Researcher: A lone tyrosine on a helix is the only aromatic residue at this site on the UPF0102 protein HPY66_0231, from Bacillota. The binder is a nanobody, numbered sequentially along its chain.

The target sequence is: MASKKEIGDIGERAARSYIEGIGYNILDVNYRSKYGEIDIVAYDGTTLAFIEVKSRRSTRYGTPGEAVDWNKQKRMIKTAMAYLSQNRTFYSQLRFDVVEVIIKEKEIKQVRLIKDAFQSVGRF

The starting nanobody is: QVQLVESGGGLVQAGGSLRLSCAASGFKGPIFAMAWYRQAPGKEREWVAAIPLDTDETKYADSVKGRFTISRDNAKNTVYLQMNSLKPEDTAVYYCYVLSNGNYWGQGTQVTVSA

The two are predicted to dock like this:
């Protein structure tokens, strides 16, 4: 049975391969600030996407509310703002995405991209 | 064993059309996405078009939008690239890519567009 860390590592590699394979241009991985972490920073065309990878064993799907912790969402937004203050990136829009990866026996069962997963008014 | 077999490349005059095919076989697990990349001499491989298998939402590089169409046949695990209005700058080796429990690449098929 794969450890929690192994599942996380497999999921992050799969998510990176998936978004690159569908045309995202990755700028950074595992970006950290004093506020938190962002798993992937990437362009989807001219949109700058900040991406969280969620790796799970279960085939049971959670609702968007179950998948999103409001405190984690706030930390991710602050971390994204820190990224922007430290980097001169050009974009038409900012977006927060989630890549969900279902893993069983160290094998990827499903990869799902959820664009604009932070539907609240985190935009300024 | 996994096999990706590309076909359909060749020499064509500018403004012409070609259709690439990639037949995928031997995968034990699910396929998550299929895509085409290309590599011109002396340049890095670049992404051209993709079709994720969960949404079927096709995506294209800006340089090929409106000219190229990616499609697939689920019954045969085959991905296609219809290339219309070809330009000399489209000259490259075109590679089929499949994401599954790993990254899989075809051998490449040469496309040459003469002026």
């Amino acid at each position: 049975m794969a450890s929690k860390k192994e599942i996380g590592d497999i999921g992050e590699r799969a998510a990176r391969s998936y978004i690159e394979g569908i045309g995202y241009n990755i700028l950074d991985v595992n970006y950290r600030s004093k506020y938190g972490e962002i798993d992937i920073v990437a362009y989807d065309g001219t949109t700058l996407a900040f991406i969280e990878v969620k790796s799970r064993r279960s085939t049971r799907y959670g609702t968007p509310g179950e998948a999103v912790d409001w405190n984690k969402q706030k930390r991710m937004i602050k971390t994204a703002m820190a990224y922007l203050s430290q980097n001169r990136t050009f974009y038409s829009q900012l977006r927060f995405d989630v890549v969900e990866v279902i893993i069983k026996e160290k094998e990827i069962k499903q990869v799902r991209l959820i664009k604009d997963a932070f539907q609240s008014v985190g935009r300024f | 064993q996994v096999q990706l077999v590309e076909s359909g490349g060749g020499l064509v005059q500018a403004g012409g059309s070609l259709r690439l095919s990639c037949a995928a076989s031997g995968f034990k697990g699910p396929i998550f996405a299929m895509a085409w990349y290309r590599q011109a001499p002396g340049k890095e491989r670049e992404w051209v078009a993709a079709i994720p298998l969960d949404t079927d939402e096709t995506k294209y590089a800006d340089s090929v939008k409106g000219r190229f169409t990616i499609s697939r046949d689920n019954a045969k695990n085959t991905v296609y690239l219809q290339m219309n209005s070809l330009k000399p700058e489209d000259t490259a080796v075109y590679y089929c890519y499949v994401l599954s429990n790993g990254n899989y690449w075809g051998q490449g098929t040469q496309v040459t567009v003469s002026a």

How do they meet?

Modeller: The nanobody covers the target helix carrying that tyrosine, Tyr18, and reaches a neighbouring strand around Ile108. Every structure and binding outcome here is computed, with nothing measured. Each design is compared with its parent, the best so far.

Researcher: Would K59G, in CDR2, bind more weakly than the parent or more strongly?

Modeller: Much more weakly, the predictions say. The binder's Lys59 packs against target Ile22, hydrogen-bonds to its backbone and forms a salt bridge with target Asp44. Glycine offers no side chain for packing or charge pairing, and no reliable binding arrangement emerges.

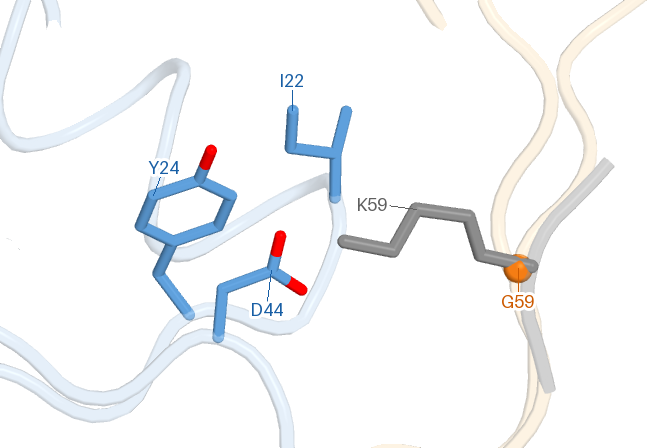
K59G is overlaid on the parent's pose near target Ile22, Tyr24 and Asp44, with the old side chain gray, the new orange and target residues blue. Only one of the repeated predictions is pictured each time, with dashes for its possible hydrogen bonds; a bond that most other predictions lack is treated as absent in the text.

Researcher: Can I order A35D, in CDR1, without worrying about losing binding?

Modeller: No, predicted binding drops sharply. The binder's Ala35 just grazes target Gly21, and with aspartate the complex becomes uncertain. A carboxylate may be costly to bury so near the helix backbone.

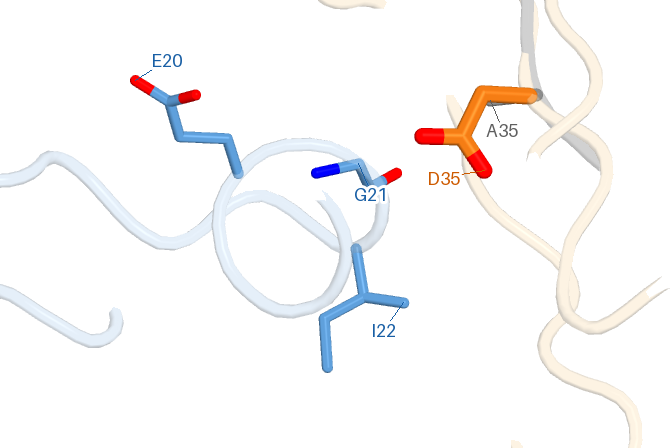
A35D is overlaid on the parent's pose beside target Glu20, Gly21 and Ile22.

Researcher: Sort L99A, in CDR3, into a bin: stronger, weaker or no change.

Modeller: A far stronger predicted binder, and the new parent. Leu99 rests on target Ser17 and Tyr18, while alanine keeps only Ser17. The binder's Ala33 now reaches Tyr18, and its Tyr97 packs against target Gly21 and hydrogen-bonds to the Ser17 backbone. Removing bulk seems to let the helix sit closer, outweighing lost contacts with target Glu107, Ile108 and Lys109.

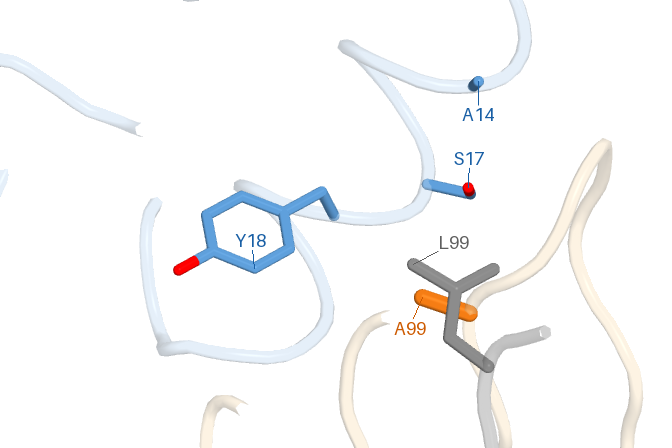
L99A is shown with target Ala14, Ser17 and Tyr18.

Researcher: Is N101I, also in CDR3, weaker or stronger than this parent?

Modeller: Most likely far weaker, as modelled. The binder's Asn101 makes a backbone hydrogen bond to target Arg13. Isoleucine loses it and leans on target Ile10, while binder Asn103 gains a bond to target Ser17. The branched side chain may distort the loop.

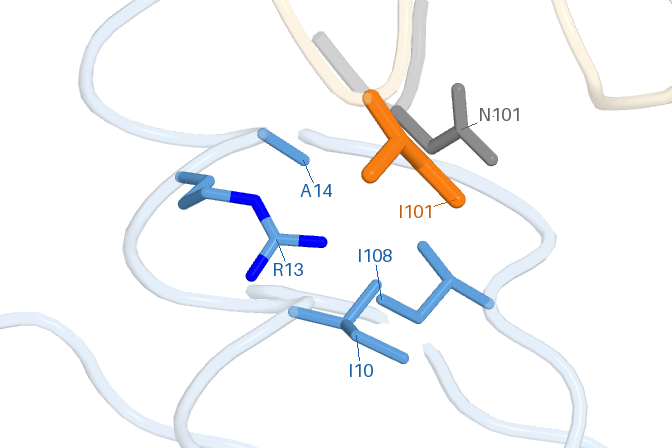
N101I is shown with target Ile10, Arg13, Ala14 and Ile108.

Researcher: Could I order P30Y, in CDR1, and keep binding?

Modeller: No, expect a large drop. Proline and tyrosine both lie against target Lys109, but binder Phe32 loses touch with target Gln110. The ring may displace its neighbour, though so small a difference hardly explains the loss.

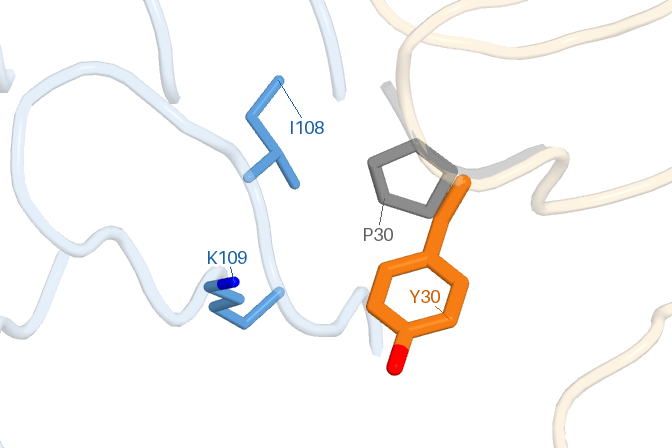
P30Y is shown with target Ile108 and Lys109.

Researcher: Which bin takes Y97P, at the base of CDR3?

Modeller: Much weaker in the prediction, with no dependable pose. Proline cannot reproduce the tyrosine's hydrogen bond to the target's Ser17 backbone or its broad cover over Gly21. It may also disrupt the binder's own strand.

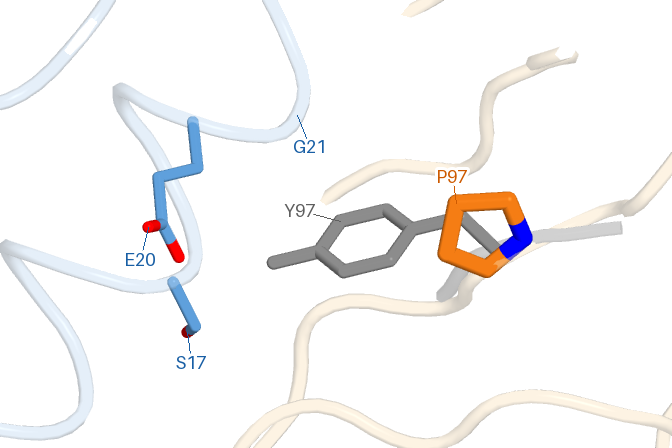
Y97P is overlaid on the parent's pose beside target Ser17, Glu20 and Gly21.

Researcher: Would A35N weaken binding or strengthen it?

Modeller: It is predicted to weaken it greatly, leaving no trustworthy complex. Asparagine is shaped like aspartate but neutral, so charge alone cannot explain both losses. The space that alanine occupies opposite target Gly21 is probably too tight for either.

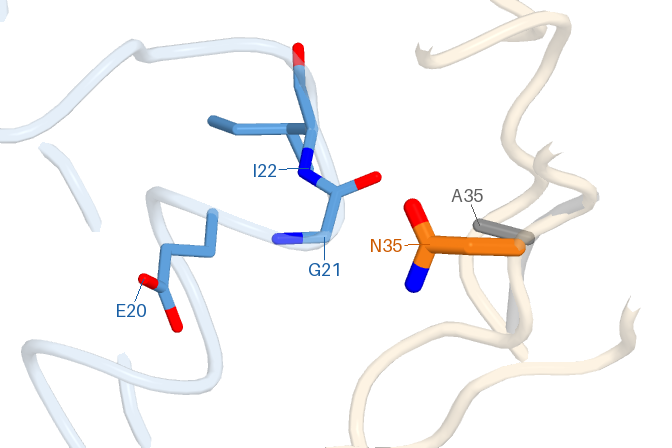
A35N is overlaid on the parent's pose beside target Glu20, Gly21 and Ile22.

Researcher: Is Y97H safe to order?

Modeller: No, modelled binding falls steeply and the pose is unresolved. Histidine has a ring and can donate a hydrogen bond, but is probably too short to cover target Gly21 and also reach the Ser17 backbone.

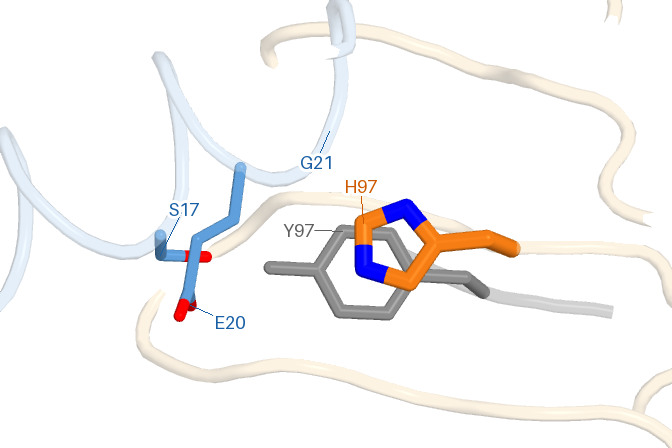
Y97H is shown with target Ser17, Glu20 and Gly21.

Researcher: Where would you sort Y97T?

Modeller: Among the far weaker predicted binders. Threonine suits a strand and keeps a hydroxyl, but holds it close to the binder's backbone, presumably out of reach of target Ser17. No convincing complex forms.

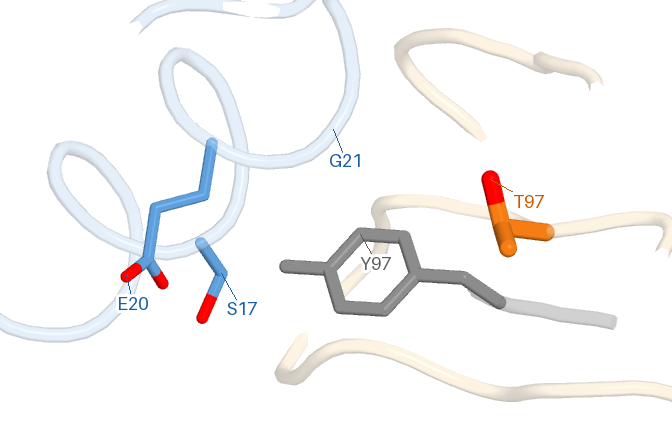
Y97T is shown with target Ser17, Glu20 and Gly21.

Researcher: Is A33L/N101Y, spanning CDR1 and CDR3, weaker or stronger?

Modeller: Far weaker by prediction, with no settled placement. In the parent, Ala33 touches target Tyr18 and Asn101 bonds through the backbone to target Arg13. Both replacements add bulk that could crowd the helix, and the blame cannot be divided.

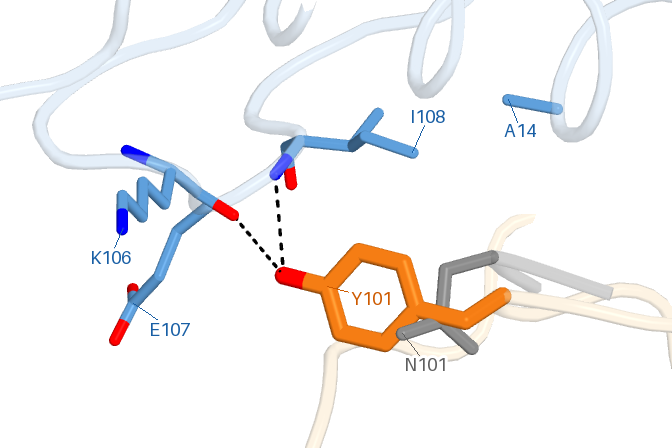
The N101Y change is shown with target Ala14, Lys106, Glu107 and Ile108.

Researcher: Can I order G102S, in CDR3, without losing binding?

Modeller: Yes, predicted binding improves, so it joins L99A in the parent. Glycine only brushes target Arg13 and Ser17, whereas serine packs against Arg13. The backbone hydrogen bond to Ser17 passes from binder Ser100 to Asn103, which gives up its packing there and its bond to target Glu20. Binder Phe32 regains target Lys109. A small side chain may both fill a gap and steady the loop.

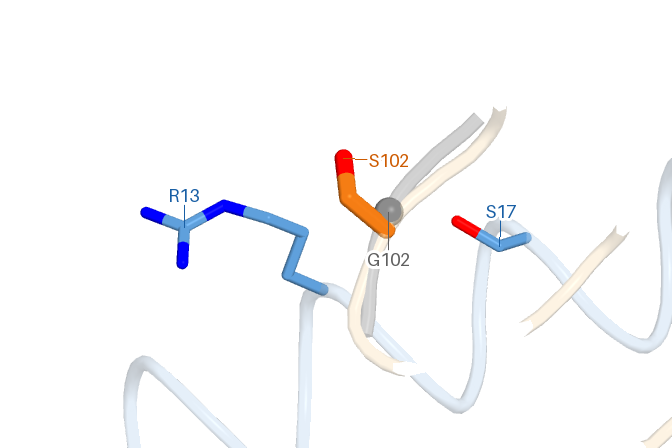
G102S is shown with target Arg13 and Ser17.

Researcher: Which bin fits F32L, in CDR1?

Modeller: No change in predicted binding, so the parent stays. Phe32 spans target Tyr18 and the strand from Ile108 to Val111, while leucine keeps only Val111. New contacts may compensate: binder Asp54 meets Tyr18, and binder Tyr97 hydrogen-bonds to target Glu20.

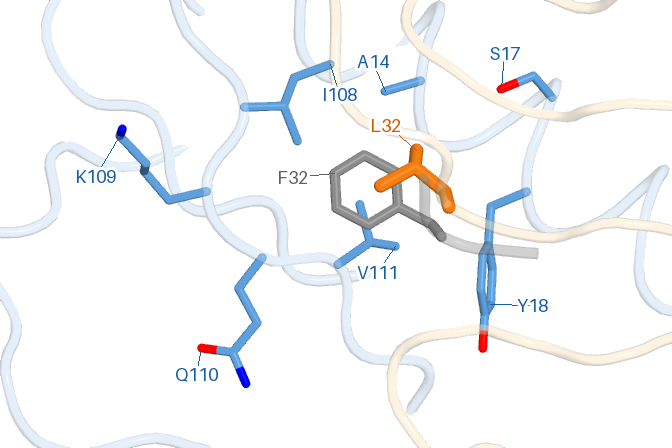
F32L is shown with target Ala14, Ser17, Tyr18 and Ile108 through Val111.

Researcher: Would K59F bind more weakly or more strongly?

Modeller: Much more weakly in the model, which finds no reliable pose. In this parent, Lys59 lies against target Ile22, close to target Lys115 and without the earlier salt bridge. Phenylalanine removes that like-charge pairing, yet fares badly, as glycine does. The position seems to prefer a long, flexible chain with a water-friendly tip.

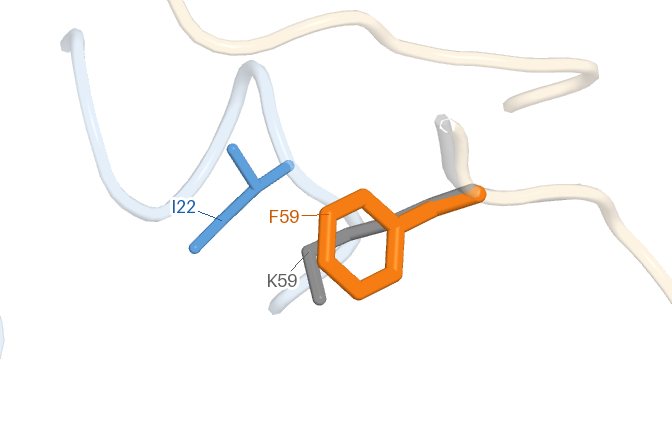
K59F is overlaid on the parent's pose beside target Ile22.

Researcher: Could I order F32Y and keep binding?

Modeller: No, the predicted loss is large. Tyrosine retains most of the phenylalanine's packing, loses target Lys109 and adds a hydrogen bond to the target's Ile108 backbone. Those contacts do not explain the drop. Burying a hydroxyl where nonpolar phenylalanine and leucine both fit may cost more than the bond repays.

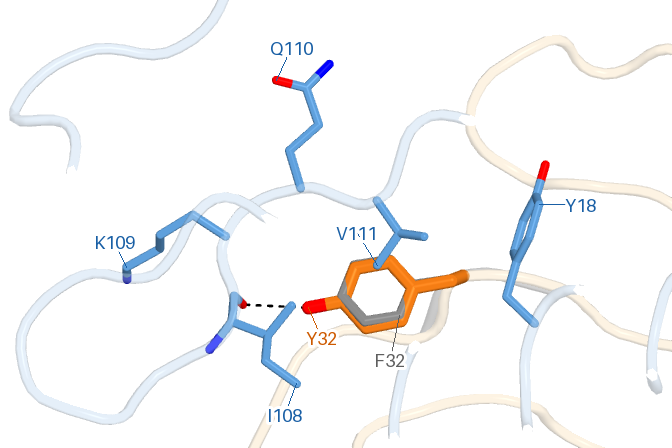
F32Y is shown with target Tyr18 and Ile108 through Val111.

Researcher: How would you sort Y97S?

Modeller: As a much weaker predicted binder, again with an uncertain complex. Serine, like threonine, supplies a hydroxyl without the reach. Contact with target Ser17 and Gly21 appears to need tyrosine's ring and tip together.

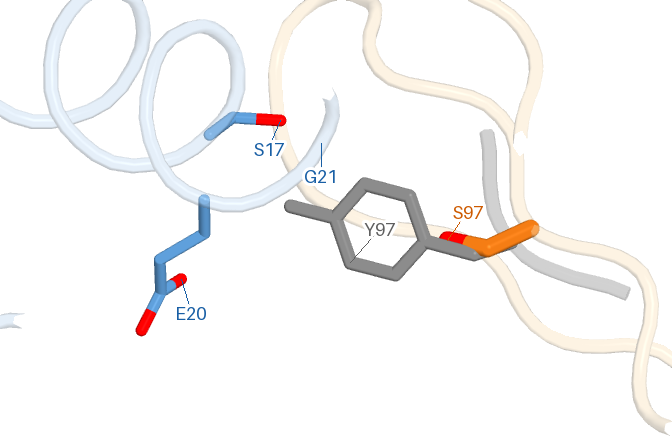
Y97S is shown with target Ser17, Glu20 and Gly21.

Researcher: Is A35T weaker or stronger than the parent?

Modeller: Probably neither, as the predictions are roughly equal, and the parent keeps alanine. Ala35 now packs against target Gly21, and threonine does too, adding a hydrogen bond to its backbone. It is more compact than aspartate or asparagine, which may be why it fits.

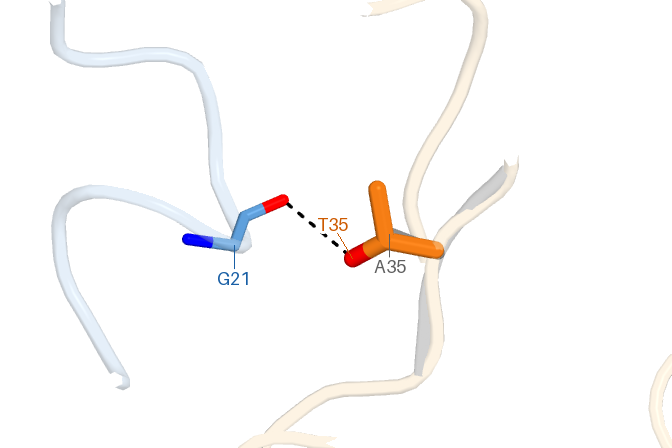
A35T is shown with target Gly21.

Researcher: Can I order P30T/F32L without losing binding?

Modeller: Yes, predicted binding holds steady, though the parent is not replaced. Position 30 trades packing on target Lys109 for a hydrogen bond to the Ile108 backbone. Leu32 touches target Tyr18, Ile108 and Val111 but misses Lys109 and Gln110. Since F32L alone is also neutral, threonine seems to add little.

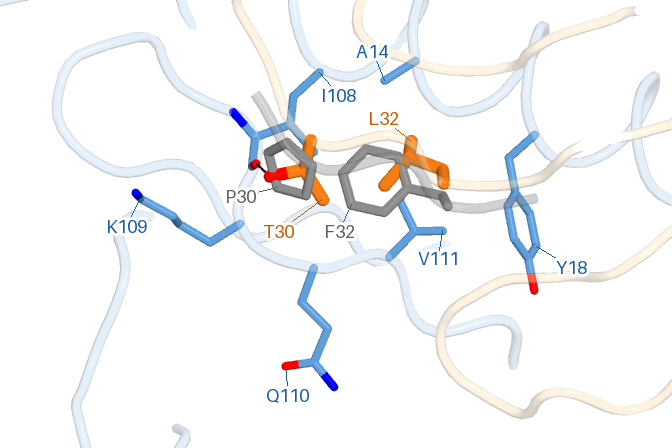
P30T/F32L is shown with target Ala14, Tyr18 and Ile108 through Val111.

Researcher: Into which bin does F32I/A99T go?

Modeller: Far weaker, by prediction, without a credible pose. The changes put side chains that branch near the backbone where Phe32 meets the target's strand and Ala99 meets its Ser17. Crowding at 99 would agree with the L99A result, but either change could be responsible.

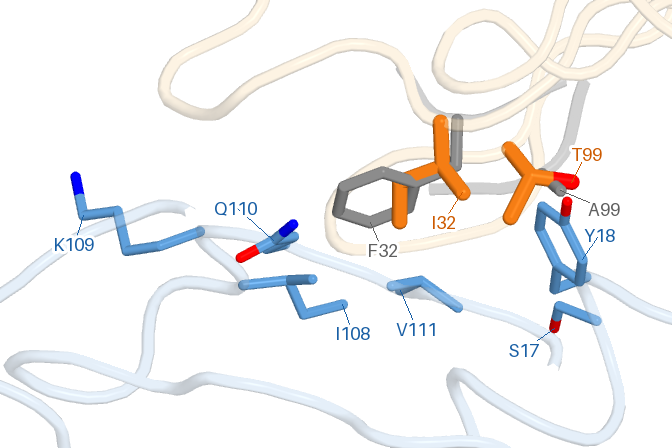
F32I/A99T is shown with target Ser17, Tyr18 and Ile108 through Val111.

Researcher: Would G29Q/P30K, in CDR1, be weaker or stronger?

Modeller: Stronger in the prediction, and both changes are kept. Gly29 has no lasting contact, while glutamine hydrogen-bonds to the target's Ile108 backbone. Lys30 replaces proline's packing on target Lys109 with a bond to its backbone. Binder Phe32 loses Lys109, and binder Pro52 leaves target Tyr18 and Ile22. Gripping the strand's backbone plausibly outweighs that, although neither change can be credited alone.

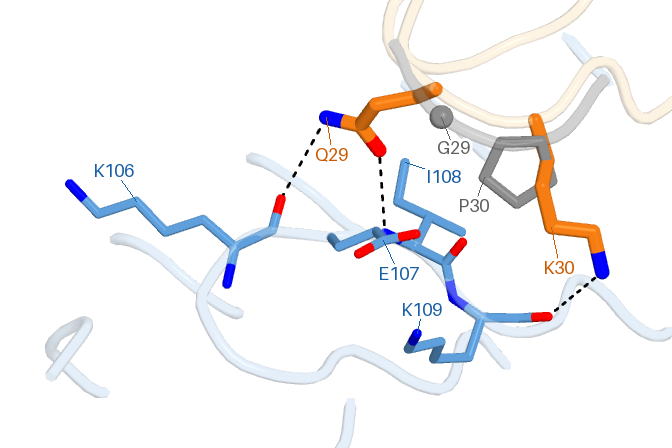
G29Q/P30K is shown with target Lys106, Glu107, Ile108 and Lys109.

Researcher: Which design is best overall?

Modeller: G29Q/P30K/L99A/G102S, which has a confidently modelled interface and far stronger predicted binding than the start.

Its sequence is: QVQLVESGGGLVQAGGSLRLSCAASGFKQKIFAMAWYRQAPGKEREWVAAIPLDTDETKYADSVKGRFTISRDNAKNTVYLQMNSLKPEDTAVYYCYVASNSNYWGQGTQVTVSA

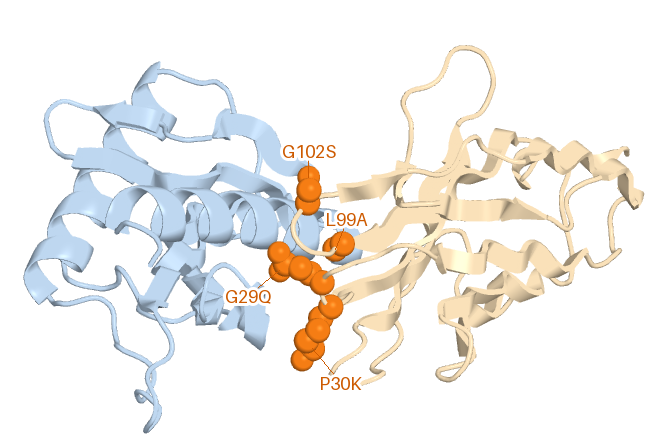
The final complex shows the target in pale blue and the binder in pale orange, with side chains that differ from the start as orange spheres.

Researcher: What does this target want from a binder?

Modeller: The predictions favor a close fit along its helix. That means alanine at binder position 99 against target Ser17, alanine or threonine at 35 against Gly21, and serine at 102 against Arg13. Binder Tyr97 spans Ser17 to Gly21, and none of its tested replacements is tolerated. Lysine is favored at 59, beside target Ile22, and asparagine at 101. The binder's framework Tyr37 and Trp47 bond to the backbones of target Glu20 and Gly21, though neither is varied.

Between target Tyr18 and the strand, the predictions favor nonpolar phenylalanine or leucine at binder position 32, with glutamine and lysine together at 29 and 30 bonding to the strand's backbone. They argue against tyrosine at 30 or 32, aspartate or asparagine at 35, glycine or phenylalanine at 59, leucine at 99 and isoleucine at 101. An extra hydrogen bond alone does not guarantee better predicted binding, and a smaller side chain can help when it lets its neighbours reach the helix.